The target is a type II toxin-antitoxin system YafQ family toxin from Prevotellaceae.

Target sequence: MELKVTTQFKKDLKRYKHHVNLMNSLEIVLCRLQEEGEVAPEYLPHPLRGDYKDCMECHVMDDFLLIWFDKSEPVIKLLRLGSHAELFGKGKKK

Starting minibinder sequence: MKIEKSYVVSPDGDTVIIFERDPDGDIVKVSIFRFDEDGVTIYTVESDKNGTYKRYIKLTVIN

Computed backbone of the complex, before any changes:
Amino acid sequence: MELKVTTQFKKDLKRYKHHVNLMNSLEIVLCRLQEEGEVAPEYLPHPLRGDYKDCMECHVMDDFLLIWFDKSEPVIKLLRLGSHAELFGKGKKK
Amino acid sequence: MKIEKSYVVSPDGDTVIIFERDPDGDIVKVSIFRFDEDGVTIYTVESDKNGTYKRYIKLTVIN
Repeated sequence: MELKVTTQFKKDLKRYKHHVNLMNSLEIVLCRLQEEGEVAPEYLPHPLRGDYKDCMECHVMDDFLLIWFDKSEPVIKLLRLGSHAELFGKGKKK
Repeated sequence: MKIEKSYVVSPDGDTVIIFERDPDGDIVKVSIFRFDEDGVTIYTVESDKNGTYKRYIKLTVIN
């Protein structure tokens, strides 16, 4: 699989470049996405609805989510990386 | 007794290197995140009793 990113994802990643545990876990998740096109079950991958229709989400680690679009094989588009509050923030109560 | 993690960031902020060390102080994993105009690259070198393993991830910006 080829991993493409939005400019927003690049900004998200840069924001967290000092978060070493997040960066380590993310490297593991992205490696398997590139090699196998899927995320390991322990990261709890699942489809999203609404504004993120056709997108997947996983929990990279506590409170940090990765969102990607996977309907364009052999390309996976990474869309967002961040906390639940940051990505789904104000106006969302769940 | 446990894996120790440390990191450095280049002066321009575009390179992050993460080190993992075993309890004896030997480096067992190095991960390099490089941000450039075209995206992000991630190089990882990891060692265990069976040898040294390298991984490369290329994240290309869509435009």

All structures and binding effects below come from computational prediction, and none has been measured.

## Candidate 1

V9I, E37K and V61L, when placed in the starting binder, favorably shift predicted binding. Ile9 reaches target Lys17, whereas valine only grazed target His18. Leu61 keeps the contact with target Val5, and position 37 stays at the fringe of target Lys10. Slightly larger aliphatic side chains may fill the interface better, although no replacement is tested alone. This candidate becomes the parent, the design on which further replacements are made.

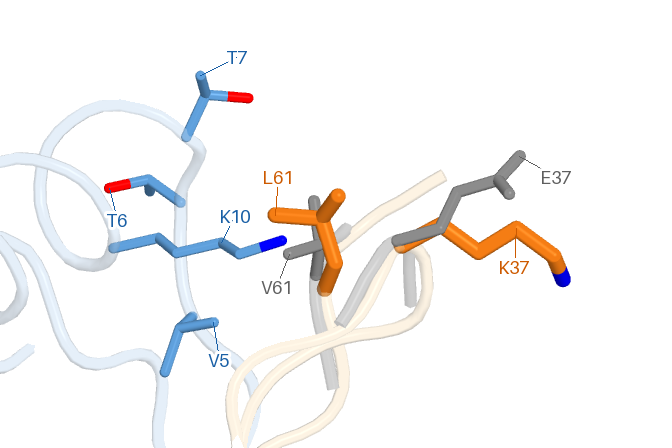
V61L and E37K near target Val5 and Lys10, with old side chains gray, new ones orange and target residues blue. Throughout, dashed lines are the polar contacts of just the one model drawn; the text goes by what most predictions agree on, which may be fewer bonds.

## Candidate 2

Introduced into the parent, V40A and L59M give a predicted affinity that is essentially conserved. Alanine gives up most of the contact that binder Val40 made with target Leu13. Met59 reaches that leucine while keeping target Leu3, Val5, Leu30 and Leu78, so one replacement may offset the other. The parent is retained.

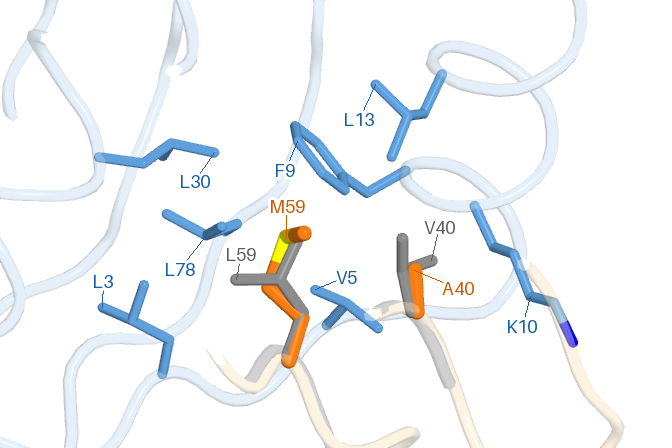
L59M and V40A with target Leu3, Val5, Leu13, Leu30 and Leu78.

## Candidate 3

I18H and K58V render the binder about as sticky toward the target as before in the model. His18 of the binder lies against target Val20 and Met23, as isoleucine did, and adds a hydrogen bond to the target Lys17 backbone without evident benefit. Position 58 bonds to target Gln34 through its own backbone, which valine can do as well as lysine. Neither replacement is kept.

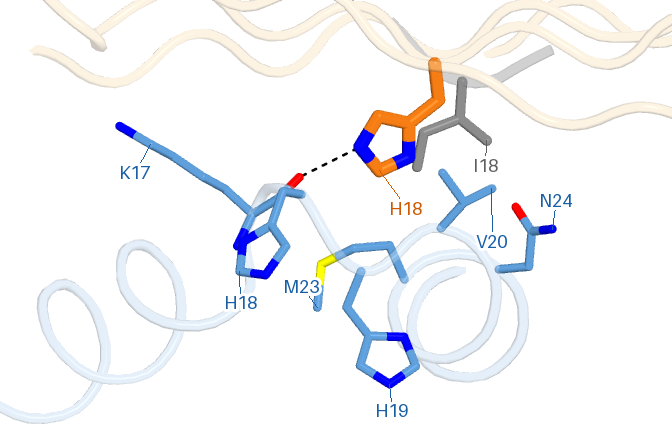
I18H with target Lys17, Val20 and Met23.

## Candidate 4

Predicted affinity for the K5L, Y7Q variant goes up. Leu5 trades the lysine's hydrogen bond to target Asn21 for nonpolar contact, still covering target Val20 and Asn24. Gln7 keeps the tyrosine's contacts with target His18 and Val20 and adds a hydrogen bond to the target Lys17 backbone. Either the uncharged cover over Val20 or the new bond could explain the gain. Both replacements are carried forward in the new parent.

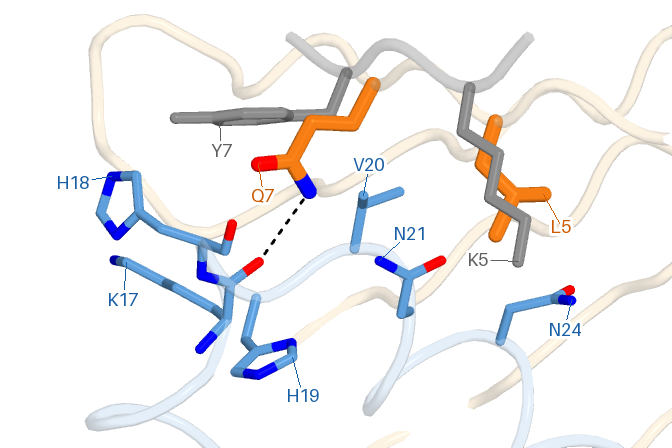
K5L and Y7Q with target Lys17, His18, Val20, Asn21 and Asn24.

## Candidate 5

The K29Q, R55L variant loses much of its predicted affinity. In the parent, binder Lys29 and Arg55 both form salt bridges with target Glu27, and Lys29 also hydrogen-bonds to target Asn24. Gln29 only brushes these residues, and Leu55 retains just the contact with target Cys31. Leaving the glutamate without either positive partner is the likely cost. The parent stands.

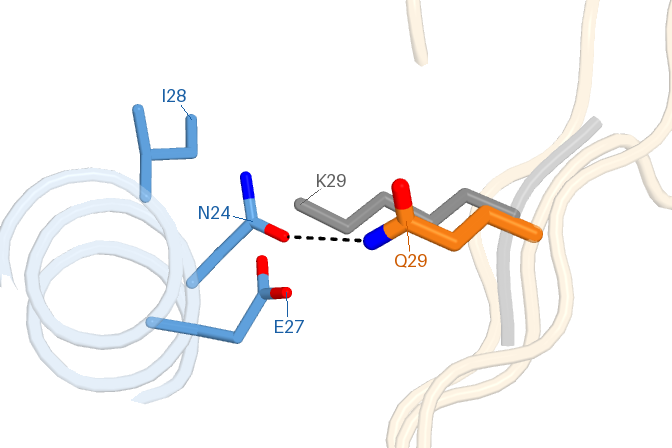
K29Q with target Asn24, Glu27 and Ile28.

## Candidate 6

F35W, G39W and I42Q, when placed in the parent, shift predicted binding sharply and unfavorably. Trp35 extends the phenylalanine's contacts with target Leu13 and Lys14 to Lys10, Lys17 and Met23. Trp39 hardly engages the target, and Gln42 settles against target Glu27. These added contacts do not explain the loss. Removing a loop glycine or making strand position 42 polar may strain the binder, and the candidate is dropped.

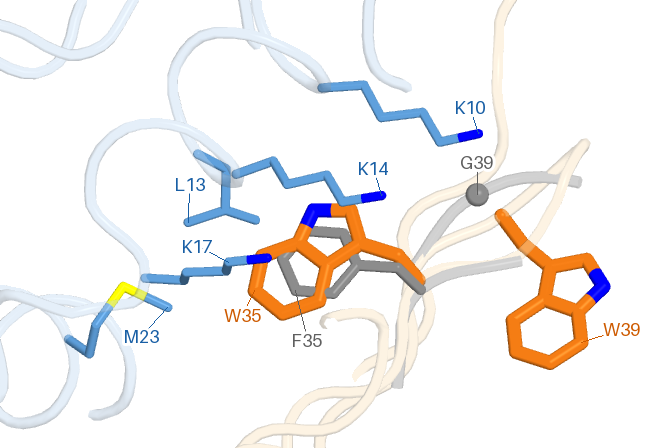
F35W and G39W with target Lys10, Leu13, Lys14, Lys17 and Met23.

## Candidate 7

Introduced together, I18V and L59M give a computed affinity close to the parent's. The shorter Val18 still touches target Val20 but no longer reaches Met23. Met59 occupies the leucine's place among target Leu3, Val5 and Leu30 and also meets Leu78. Both positions stay hydrophobic, which may be why the exchange matters little. The parent is unchanged.

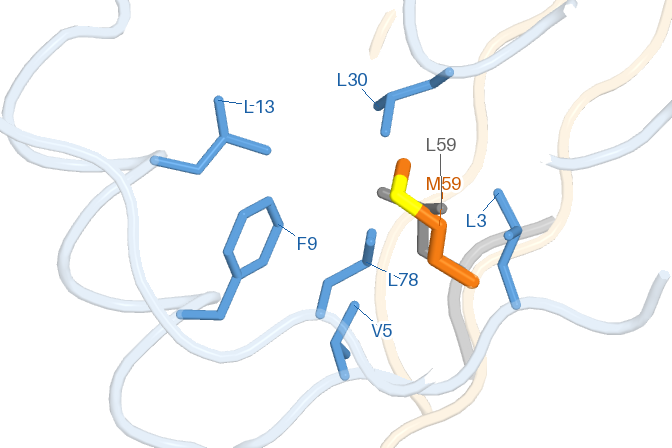
L59M with target Leu3, Val5, Leu30 and Leu78.

## Candidate 8

L5Y and D36N render the binder no more or less sticky in the prediction. Tyr5 keeps target Val20 and Asn24 covered and hydrogen-bonds to the latter, but loses the leucine's contact with target Asn21. Binder position 36 bonds to target Lys10 through its backbone, so removing the aspartate's charge leaves that bond intact. Neither replacement is adopted.

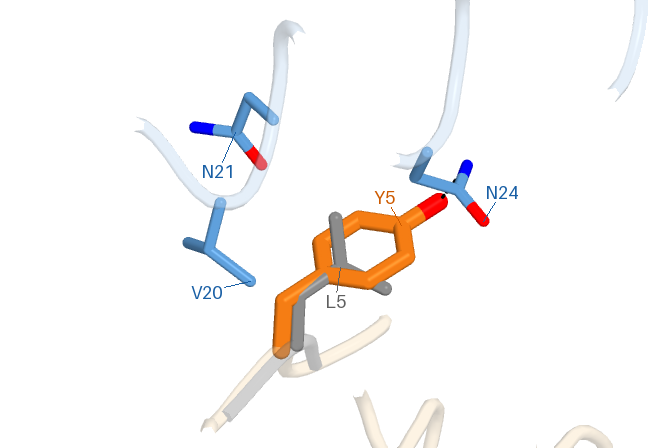
L5Y with target Val20, Asn21 and Asn24.

## Candidate 9

Predicted affinity for the Q7L, K58Y, L59E variant goes down steeply. The model cannot place this binder reliably, so its contacts are unknown. Leucine at position 7 cannot make the glutamine's hydrogen bond to target Lys17, and Glu59 would bring a charge among target Leu3, Val5 and Leu30. Burying that charge is a plausible cause, though the other two replacements may contribute. The parent is kept.

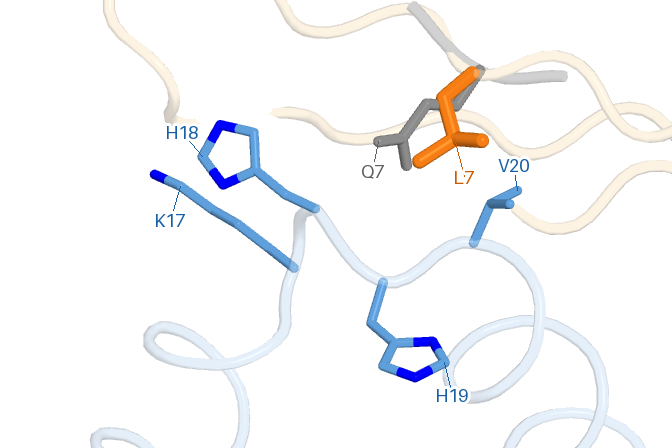
Q7L, laid onto the parent's pose, with target Lys17, His18 and Val20.

## Candidate 10

The F33L, L59Q variant suffers a large loss of predicted affinity. Again, no dependable binding arrangement emerges. Leu33 would offer target Met23 less surface than phenylalanine does, and Gln59 would put a polar amide against the target's aliphatic cluster. Together with candidate 9, this suggests that binder position 59 needs a nonpolar side chain, although neither candidate isolates it. The replacements are discarded.

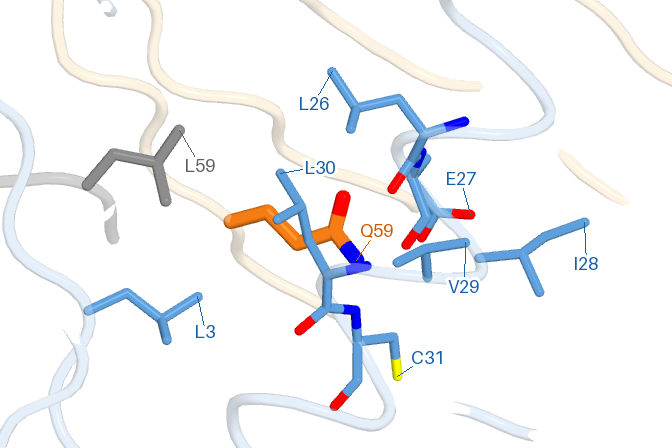
L59Q, laid onto the parent's pose, with target Leu3 and Leu30.

## Candidate 11

I3Y and F33W, when placed in the parent, favorably shift modelled binding. Binder position 3 makes no lasting contact with the target as either residue. Phe33 met only target Met23, whereas Trp33 spans target Leu13, Met23, Leu26 and Glu27. The broad indole appears to fill this largely hydrophobic helical surface, making it the likelier source of the gain, though an indirect effect of Tyr3 remains possible. This candidate becomes the parent.

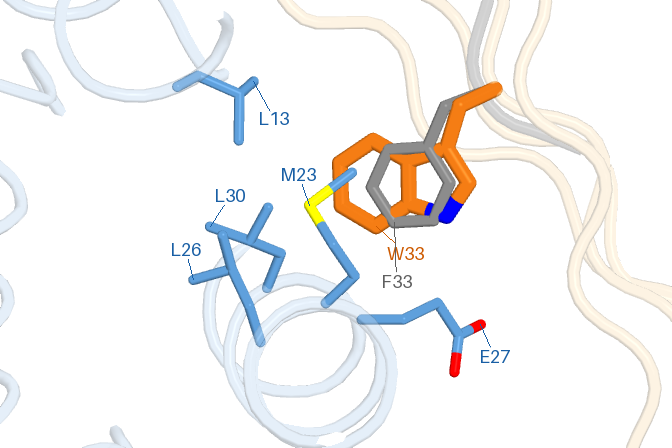
F33W with target Leu13, Met23, Leu26 and Glu27.

## Candidate 12

Introduced into the new parent, S31I, W33Y and K58R give a predicted affinity that is roughly conserved. Ile31 lies against target Asn24 and Glu27, where serine made little contact. Tyr33 keeps target Leu13 and Met23 and loses Leu26, but hydrogen-bonds to the target backbone at Met23 and Glu27, perhaps in compensation. Arg58 lacks the backbone bond that lysine made to target Gln34. The parent remains.

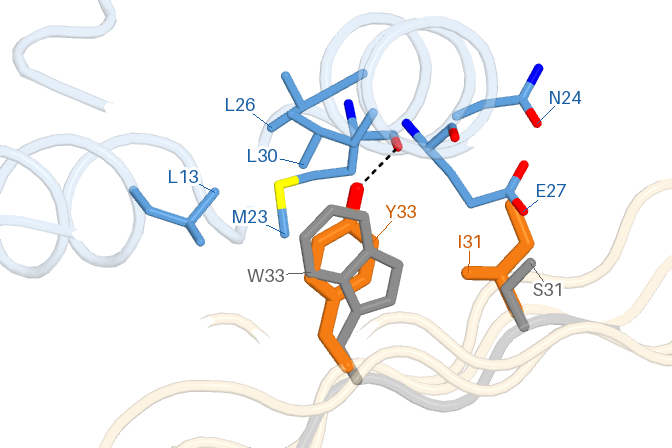
W33Y and S31I with target Leu13, Met23, Asn24, Leu26 and Glu27.

## Candidate 13

W33Y, D36S and L59M leave the binder's computed stickiness toward the target about the same. Tyr33 again exchanges some of the tryptophan's surface contact for hydrogen bonds to the target backbone. Ser36 preserves the main-chain bond to target Lys10, and Met59 touches the same target residues as leucine. Each position appears to keep its role, and the parent is retained.

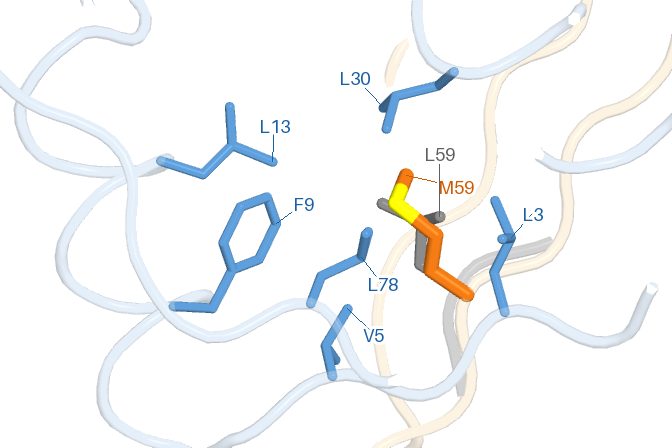
L59M with target Leu3, Val5, Leu30 and Leu78.

## Candidate 14

Predicted affinity for the S31I, T44V variant goes down. Ile31 again gains contact with target Asn24 and Glu27. Val44 resembles threonine in shape and still touches Glu27, but has no hydroxyl to hydrogen-bond with it. Because S31I was tolerated in candidate 12, the lost bond is the more likely cause, possibly aggravated by two nonpolar side chains crowding the carboxylate. Neither replacement is kept.

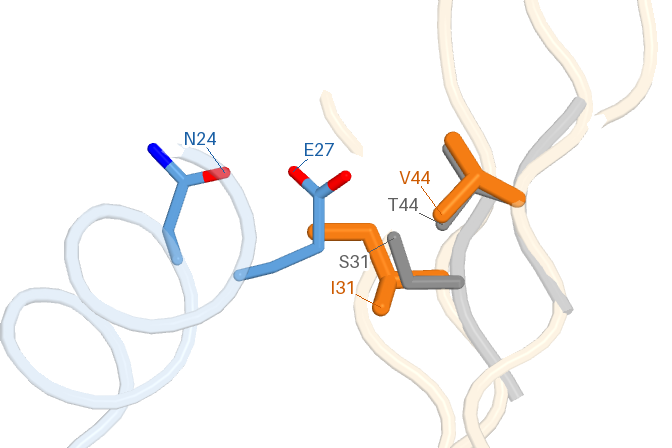
S31I and T44V with target Asn24 and Glu27.

## Candidate 15

The W33Y, L59M variant keeps approximately the parent's predicted affinity. Tyr33 covers target Leu13 and Met23 and repeats its bonds to the target backbone, while Met59 preserves the leucine's hydrophobic contacts. This candidate differs from candidate 13 only in retaining binder Asp36, so aspartate and serine appear interchangeable there. The parent is unchanged.

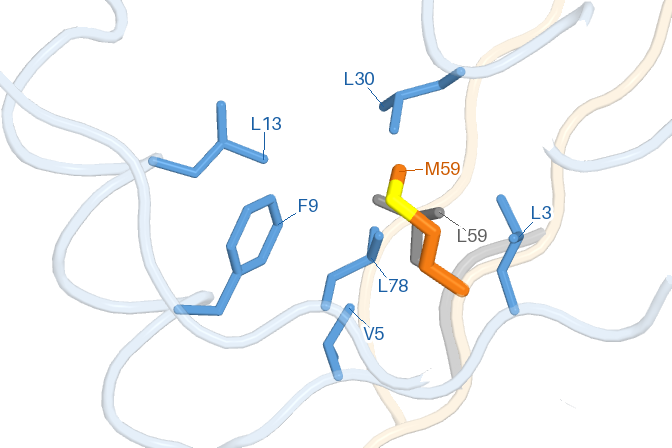
L59M among target Leu3, Val5, Leu30 and Leu78.

## Candidate 16

D26N, D36S and T60P, when placed in the parent, leave predicted binding about where it was. Binder position 26 stays clear of the target, and Ser36 keeps the backbone bond to target Lys10. Binder Thr60 paired with the backbone of target Leu3 and Val5. Proline has no amide hydrogen and loses the Leu3 bond, but retains the Val5 bond and rests against target Lys4, which may compensate. The parent stands.

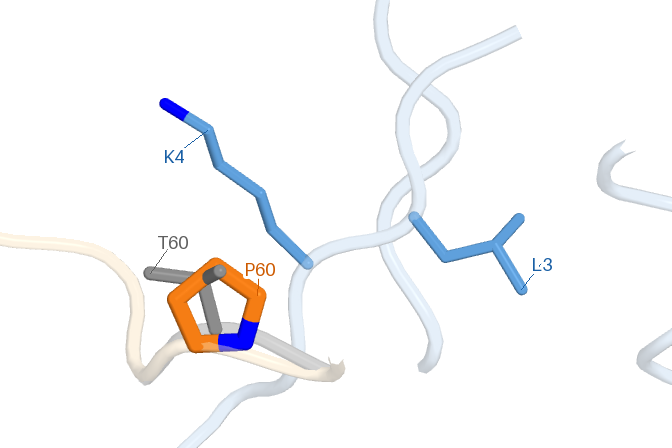
T60P with target Leu3 and Lys4.

## Candidate 17

Introduced into the parent, I9V, F35Y and R55E give a predicted affinity that is compromised. Val9 still contacts target His18, and Tyr35 matches phenylalanine against target Leu13, Lys14 and Lys17. Glu55 keeps target Cys31 but turns the salt bridge with target Glu27 into an encounter between like charges. That repulsion is the most plausible cause, consistent with candidate 5. The replacements are not adopted.

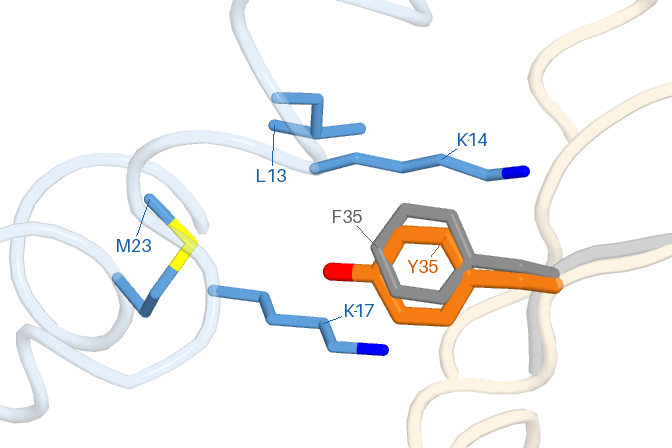
F35Y with target Leu13, Lys14 and Lys17.

## Final design and target preferences

Candidate 11 is the best design overall, with a confidently modelled interface and far better predicted binding than the start. It carries I3Y, K5L, Y7Q, V9I, F33W, E37K and V61L.

Final sequence: MKYELSQVISPDGDTVIIFERDPDGDIVKVSIWRFDKDGVTIYTVESDKNGTYKRYIKLTLIN

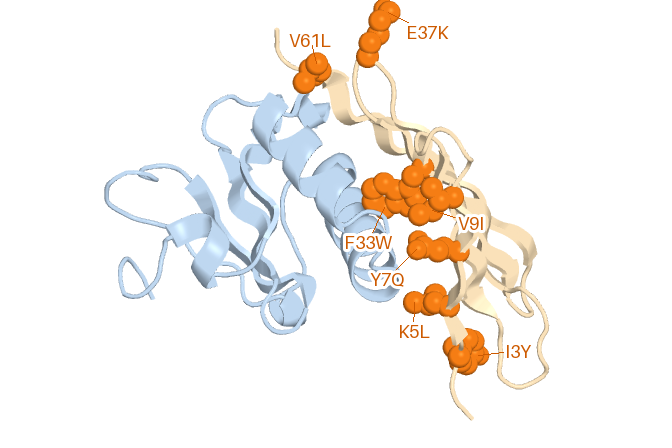
The final complex, with the target pale blue, the binder pale orange and side chains that differ from the start as orange spheres.

The predictions favor a binder that covers the target's hydrophobic patches while satisfying its Glu27. Binder position 59 suits leucine or methionine against target Leu3, Val5, Leu30 and Leu78, beside the backbone pairing made by binder residues 60 and 62. Position 33 suits tryptophan or tyrosine over target Leu13 and Met23. Around target Glu27, the favored binder residues are positively charged Lys29 and Arg55 and a hydrogen-bond donor such as Thr44. Near target Lys17 and Val20, binder Leu5 and Gln7 combine nonpolar cover with a bond to the target backbone. Binder positions 36 and 58, which interact through their main chain, tolerate several side chains.

Although these preferences are inferred from combined replacements, the predictions argue against polar or charged residues at binder position 59, an acid at 55, and stripping target Glu27 of its polar partners. They also disfavor the combination of tryptophans at 35 and 39 with glutamine at 42, where extra contact accompanies much weaker predicted binding.